Side-chain swaps in a minibinder against an amidohydrolase-related protein

The target is an amidohydrolase-related domain-containing protein from a Chloroflexota bacterium.

Target sequence: MRKIDAFAHILPRRYLDRLDKHLETSITSRQLRYYREGVFGFNPALTDLEARWRAMDTIGEYAQVLVLAVPPLEDVGPPEVAADFARLANDEMADLVAKHPDRFVGFAAALPFNDIDASLLELDRAVDRLGALGSRCSPTCEAHQSTTPASSRSWHASKR

Starting binder sequence: PSKATQFDQMLMQVIEEQGAILMANEGSDDEAAFERLMKAFEEQNQAILDVMMNGGEPEEAQAKVEAVMKKYQ

Predicted complex (target, then binder):
């Protein structure tokens, strides 16, 4: 029987390349080294699909729902920058799901939570045009979901 | 959640904690201490990946993550 993993973190290649370039000029050199060595470069399966396939095959046959890995978009830059990165991430996750339906069954939209209007627009686009399953909750929303069984159709797929 | 999901969540949580430790030390001019933190973080990440790829349990990885920080403190 095929297993489905509820959420699996990913750093899509074009997103990561652009994020790395952006961080060269927006954070300290210690923070940049930490991200490059400790986050982006450490686990190849975050970005490299061949490495991901090998890790997934070790566990057996299962499929994943993709979610964008750290850092959260609100930490990447000001609202207009975060919105651009959100669109790139969602486009790439949608493309990965379309290209690998035997491995990826869907994705959760990445949203620029430092810009409410941009988040609503991107959520609408990701769900309606890209097939996103919804969005990742804020920490407050996650706390409610962990204590409220089965009822969390909250603001993920909100109004259009 | 599956074991794979638990390891993935653990790695993201550990990475967030490492970032907080680094931020708490951002103003320090002690380069040797920075290098020790970076080595500890690499060892923590490797412990999680090793346990996962060898079919171990998430609790085993968490214990190793904690032990690494004690060794480097």
């Amino acid at each position: 029987m095929r297993k489905i993993d509820a959420f699996a973190h990913i750093l899509p290649r074009r997103y990561l390349d652009r994020l790395d370039k952006h961080l060269e000029t927006s954070i300290t050199s210690r923070q940049l080294r930490y991200y490059r060595e400790g986050v982006f470069g450490f686990n190849p399966a975050l970005t490299d699909l061949e490495a991901r396939w090998r890790a997934m095959d070790t566990i057996g046959e299962y499929a994943q729902v993709l979610v964008l890995a750290v850092p959260p978009l609100e930490d990447v830059g000001p609202p207009e920058v975060a919105a651009d990165f959100a669109r790139l991430a969602n486009d790439e996750m949608a493309d990965l799901v379309a290209k690998h339906p035997d491995r990826f069954v869907g994705f959760a939209a990445a949203l620029p939570f430092n810009d409410i209007d941009a988040s609503l627009l991107e959520l609408d686009r990701a769900v309606d045009r890209l097939g996103a399953l919804g969005s990742r909750c804020s920490p407050t929303c996650e706390a409610h979901q962990s204590t409220t069984p089965a009822s969390s159709r909250s603001w993920h797929a909100s109004k259009r | 959640p599956s074991k794979a999901t638990q390891f993935d969540q653990m790695l993201m949580q550990v990475i967030e904690e490492q970032g907080a430790i680094l931020m708490a030390n951002e103003g320090s001019d002690d380069e040797a201490a920075f290098e020790r933190l970076m080595k500890a973080f690499e060892e923590q990440n490797q412990a999680i990946l090793d346990v996962m790829m060898n079919g171990g349990e998430p609790e085993e990885a968490q214990a190793k993550v904690e032990a690494v920080m004690k060794k480097y403190q």

All structures and binding effects here are computed predictions, and none is an experimental measurement.

Mutant 1. How would you characterise the effect of the binder swaps E16Q + F41M on binding?

Prediction: Favourable, binding improves over the starting design. Binder F41 rests against target Y34, and the methionine keeps that contact while also reaching target G38, perhaps because a flexible chain follows this helix better than a rigid ring. Binder position 16 goes from lying against target V70 to only grazing V70 and Y34. Neither swap can be credited alone, and the pair becomes the current lead.

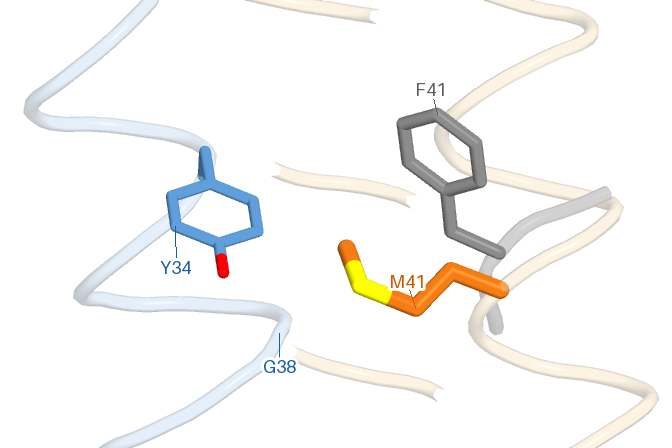
F41M beside target Y34 and G38, with the old side chain gray, the new one orange and target residues blue. Only one of the repeated predictions is pictured each time, with dashes for its possible hydrogen bonds; the text counts only contacts that most of the models share.

Mutant 2. Is the M12R + Q46I variant going to bind the target worse than the current lead?

Prediction: Yes, far worse. Like the methionine it replaces, binder R12 lies against target H9, but it brings a positive charge close to target R136, which probably repels it. Binder D8 also loses its hydrogen bond to the backbone of target H9, and position 46 gives up a faint contact with target F42. Both swaps are dropped.

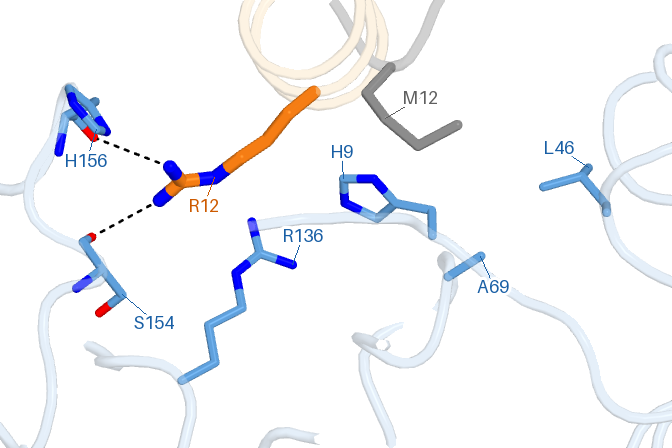
M12R with target H9, R136 and their neighbours.

Mutant 3. What consequence do you predict from D8M + E26R for target engagement?

Prediction: Probably much weaker engagement. In the current lead, binder D8 hydrogen-bonds to the side chain and backbone of target H9, and binder E26 to target T28. Methionine cannot reproduce a carboxylate's bonds, and arginine reverses the charge at 26. Either could matter, but the mutant has no reliably modelled placement on the target to inspect. It is discarded.

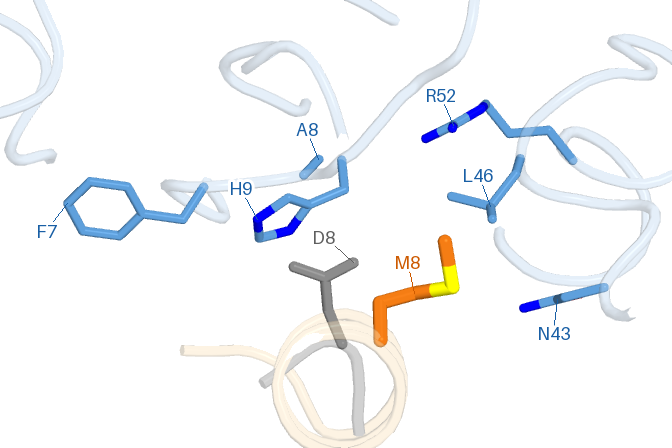
D8M with nearby target residues, including F7, A8 and H9.

Mutant 4. Should M41F + N45V be avoided?

Prediction: Yes, binding drops sharply. The restored binder F41 touches target Y34, G38 and F42, and V45 meets target F42 as the asparagine did, while binder L49 loses its hold on that ring. These contacts do not explain so large a loss, though valine's poor fit to helices may contribute. The current lead stands.

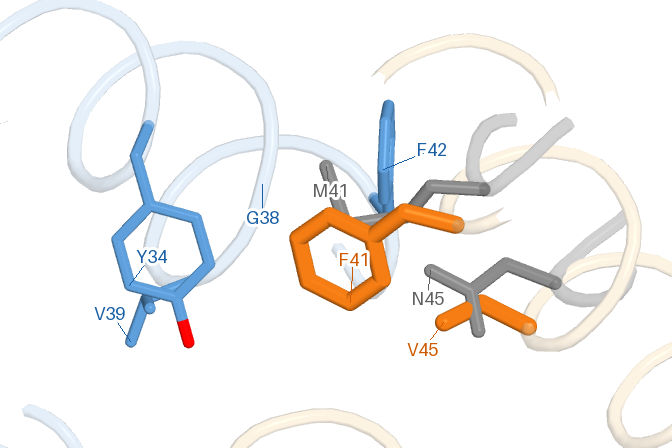
M41F + N45V facing target Y34, G38, V39 and F42.

Mutant 5. How would you characterise the effect of S2A + E31R on binding?

Prediction: Unfavourable, binding suffers. Binder E31 forms a salt bridge with target R30, whereas an arginine there finds no lasting partner. Binder position 2 is marginal either way, brushing target D5 before and Y62 after. Charge reversal beside a target arginine is the likelier cause, although it is not tested alone. Neither swap is kept.

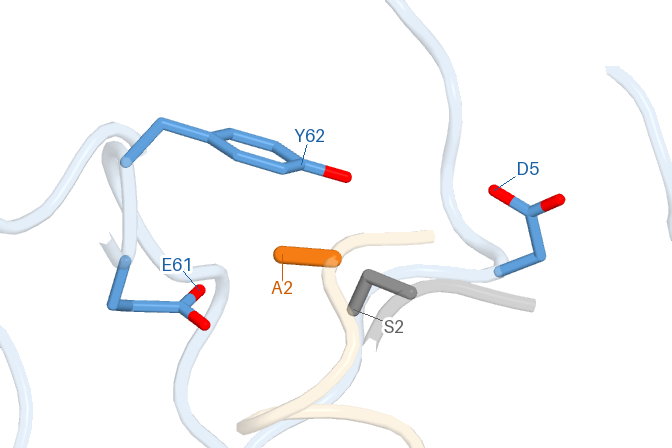
S2A near target D5, E61 and Y62.

Mutant 6. Is the Q46P + L49Q variant going to bind the target worse?

Prediction: Yes, much worse. Binder L49 sits against target F42 and N43, while the polar glutamine only skims target P44. Proline at binder position 46 loses a light touch on target F42 and, lacking a backbone amide hydrogen, may distort the second helix. Further along it, M52 and M53 lose target I59 and A55, respectively. The pair is set aside.

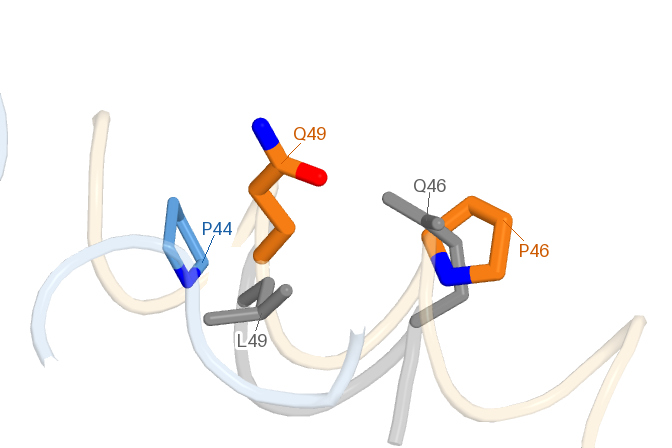
Q46P + L49Q near target P44, with the old binder laid onto the new pose.

Mutant 7. What consequence do you predict from G19Y for target engagement?

Prediction: Probably stronger engagement. G19, in the binder's first helix, has no side chain and scarcely reaches target Y34. The tyrosine lies against both Y34 and Y35 of the target, so the gain plausibly comes from filling vacant space with an aromatic ring, and replacing glycine may also steady the helix. Although binder E26 loses its contacts with target T28 and Q31, G19Y joins the current lead.

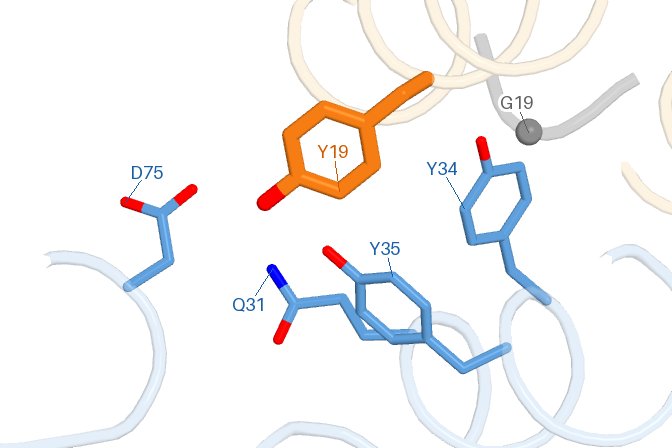
G19Y among target Q31, Y34, Y35 and D75.

Mutant 8. Should K3R + Y19D be avoided?

Prediction: Yes, binding falls steeply. Binder position 3 only grazes target I59 with either side chain. Binder D19 still touches target Y34 and hydrogen-bonds to Y35, but it gives up the ring and puts a negative charge near target D75. New hydrogen bonds apparently do not repay those costs. The current lead keeps K3 and Y19.

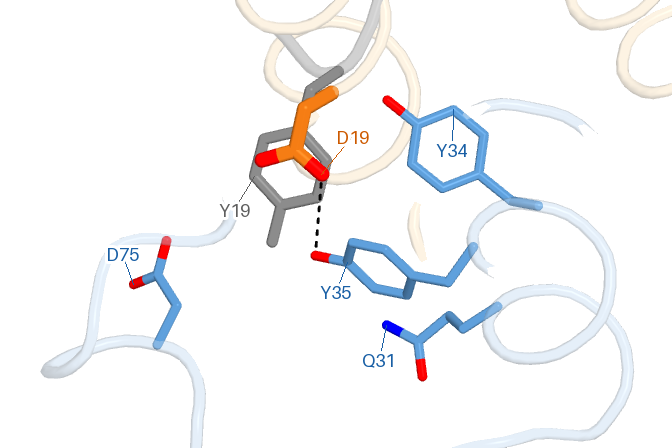
Y19D among target Q31, Y34, Y35 and D75.

Mutant 9. How would you characterise the effect of D29Y on binding?

Prediction: Unfavourable, binding weakens. D29, in the binder's connecting loop, has only a faint contact with target R30. The tyrosine bonds to that arginine through its backbone, but binder S28 loses its own such bond, so the interaction merely moves. Removing a negative charge near the target's arginine may be the cost. D29 stays.

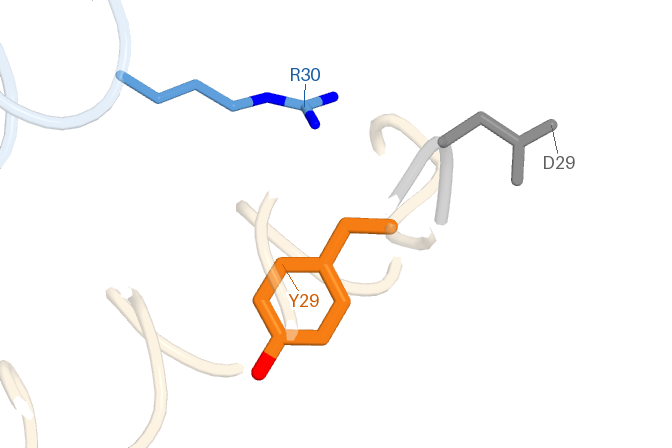
D29Y beside target R30.

Mutant 10. Is the N25L + M53L variant going to bind the target worse?

Prediction: No, about equally. Binder L53 rests on target A55 just as the methionine does, a conservative hydrophobic exchange. Binder position 25 goes from brushing target R30 to hydrogen-bonding with it through the backbone, but the added contact brings no clear overall benefit. The current lead is unchanged.

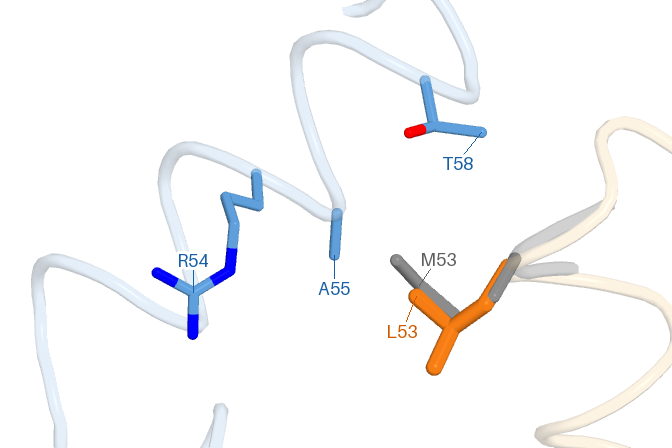
M53L beside target R54, A55 and T58.

Mutant 11. What consequence do you predict from M41I + Q46L for target engagement?

Prediction: Probably weaker engagement. Binder position 41 still meets target Y34 and G38, and position 46 still meets target F42, so the contacts do not account for the decline. Isoleucine, branched close to the backbone, may fit the same surface less comfortably than methionine. Neither swap goes forward.

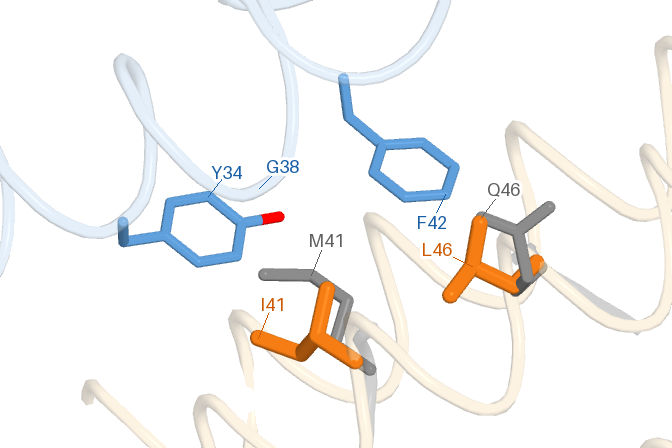
M41I + Q46L facing target Y34, G38 and F42.

Mutant 12. Should D30F + Q46K be avoided?

Prediction: Yes, binding drops greatly. In the current lead, the binder's loop residue D30 lightly touches target R30, and Q46 lies against target F42. No trustworthy complex emerges for the mutant, so its contacts are unknown. Trading an acid for a bulky hydrophobe near target R30 and R33 is one possible cause. Both swaps are rejected.

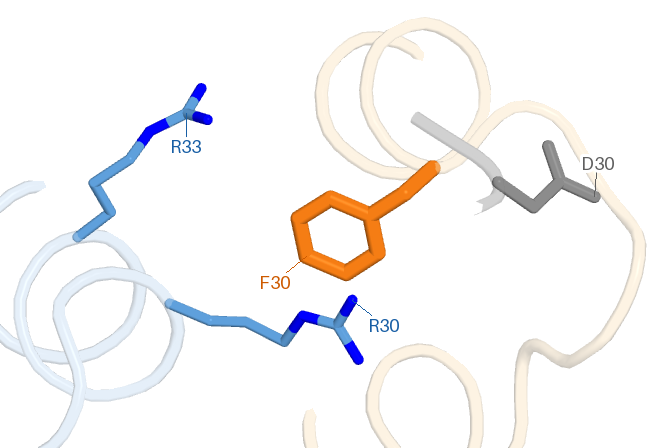
D30F near target R30 and R33.

Mutant 13. How would you characterise the effect of M38N on binding?

Prediction: Strongly unfavourable, binding suffers badly. M38, in the binder's second helix, nestles against target R33 and Y34. The shorter, polar asparagine only skims target R33, E37 and G38, and the binder shifts on the target. As the sole swap, it marks this position as important, probably because a long nonpolar chain is needed to reach the target helix. M38 is retained.

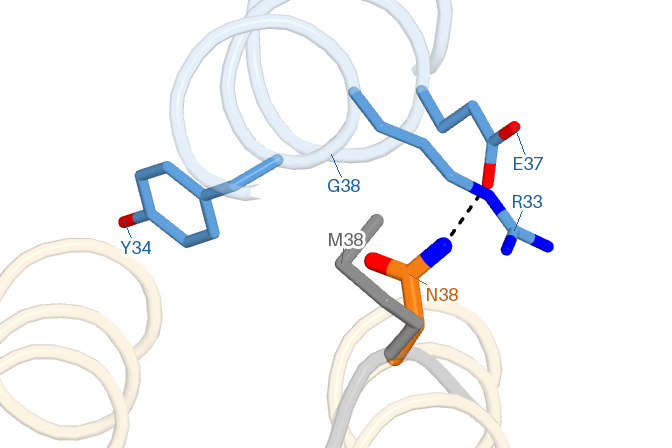
M38N facing target R33, Y34, E37 and G38.

Mutant 14. Is the M12L + S28N variant going to bind the target worse?

Prediction: Yes, worse. Binder position 28 keeps its backbone hydrogen bond to target R30. Binder L12, however, only grazes target H9 and V70 where methionine sat against H9, and binder D8 loses its bond to that histidine's backbone. This points to position 12 without proving it. The pair is dropped.

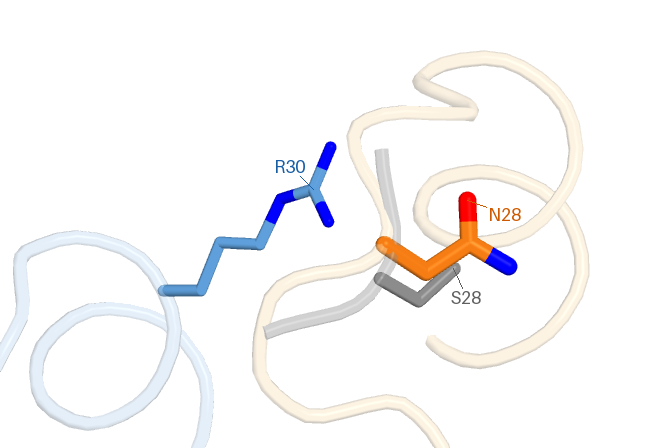
S28N beside target R30.

Mutant 15. What consequence do you predict from Q9V + E42T for target engagement?

Prediction: Probably far weaker engagement. Binder position 9 has no persistent target contact before or after, and binder position 42 only brushes target F42 in both, so direct contacts explain little. Both new residues are beta-branched and may unsettle their helices, which could be why binder D8 loses its bond to the backbone of target H9. The current lead stands.

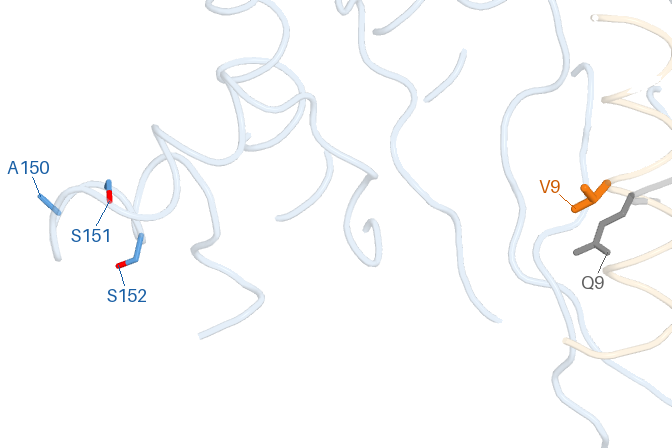
Q9V near target A150, S151 and S152.

Mutant 16. Should S2N + L22V be avoided?

Prediction: Yes, binding drops by a wide margin. Binder L22 spans target Q31 and Y34, but the shorter valine reaches only Y34. Binder position 2 also loses its hydrogen bond to target D5. Either loss could contribute, and new bonds from binder N25 and E26 to target R30 and T28 apparently fail to compensate. Neither swap is kept.

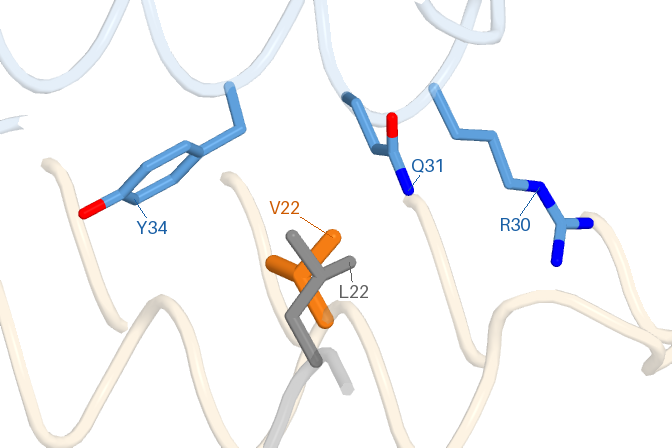
L22V facing target R30, Q31 and Y34.

Mutant 17. How would you characterise the effect of E42K + N45T on binding?

Prediction: Favourable, binding improves. Binder E42 hardly reaches target F42, whereas the lysine lies against it, plausibly using its long hydrocarbon stem. Binder T45 keeps the asparagine's contact with the same ring. Binder M38 gains target E37 and F42 while Q46 and L49 release F42, suggesting that the ring finds a better seat earlier along the binder's helix. The swaps share the credit and enter the current lead together.

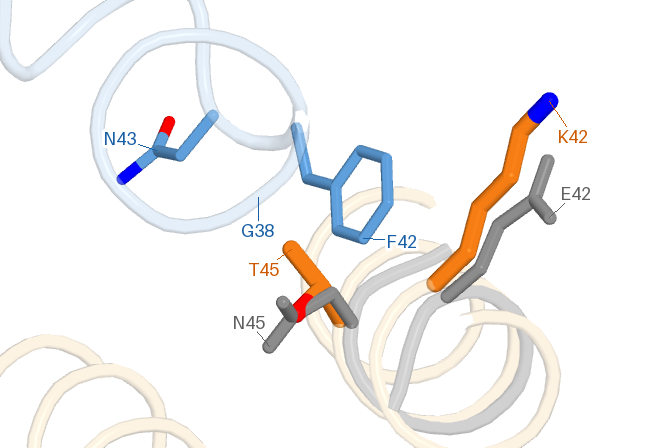
E42K + N45T around target G38, F42 and N43.

Mutant 18. Is the M12W + L22Y variant going to bind the target worse?

Prediction: Yes, far worse. Binder W12 keeps target H9 and adds V70, while Y22 keeps target Q31 but exchanges Y34 for R30. Elsewhere, binder D8, Y19 and M41 lose target A8, Y35 and V39, respectively. The larger rings may be nudging established contacts apart. The pair is discarded.

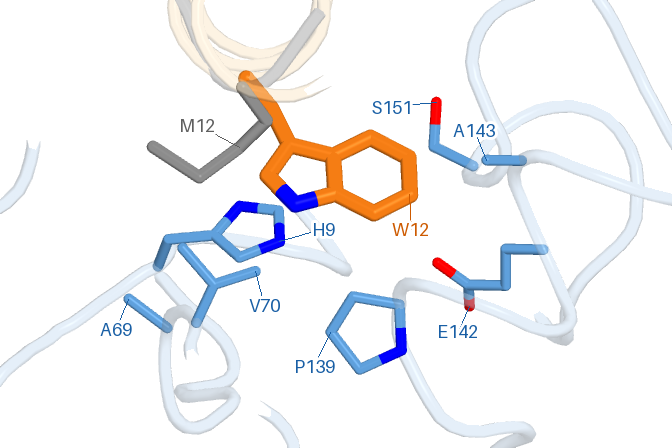
M12W with target H9, A69, V70 and surrounding residues.

The best design overall is mutant 17, which carries E16Q + G19Y + F41M + E42K + N45T. It is predicted to bind far better than the starting design, with a confidently modelled interface.

Final binder sequence: PSKATQFDQMLMQVIQEQYAILMANEGSDDEAAFERLMKAMKEQTQAILDVMMNGGEPEEAQAKVEAVMKKYQ

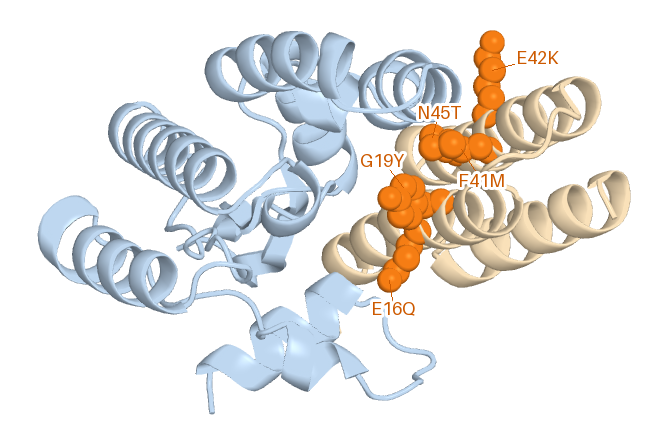
The final complex, with the target pale blue, the binder pale orange and side chains that differ from the start as orange spheres.

The predictions favour a binder that covers the target from Q31 to F42 with nonpolar and aromatic surface. The clearest evidence, from single swaps, supports a tyrosine at binder position 19, against target Y34 and Y35, and a long hydrophobic methionine at 38. Paired swaps suggest leucine at binder position 22, flexible methionine at 41, lysine at 42 with threonine at 45 around target F42, and leucine at 49.

On either side of that surface, the predictions favour keeping the polar anchors. Binder D8 hydrogen-bonds to target H9, with M12 alongside, and the binder's acidic loop and neighbouring E31 and E35 suit target R30 and R33. They disfavour placing like charges near target R30, D75 or R136, shortening binder residues 22 or 38, putting bulky rings at 12 and 22 together, replacing the loop's acids with aromatics, and introducing proline into the second helix. Most of these warnings come from paired swaps, so the blame on any one residue remains an inference.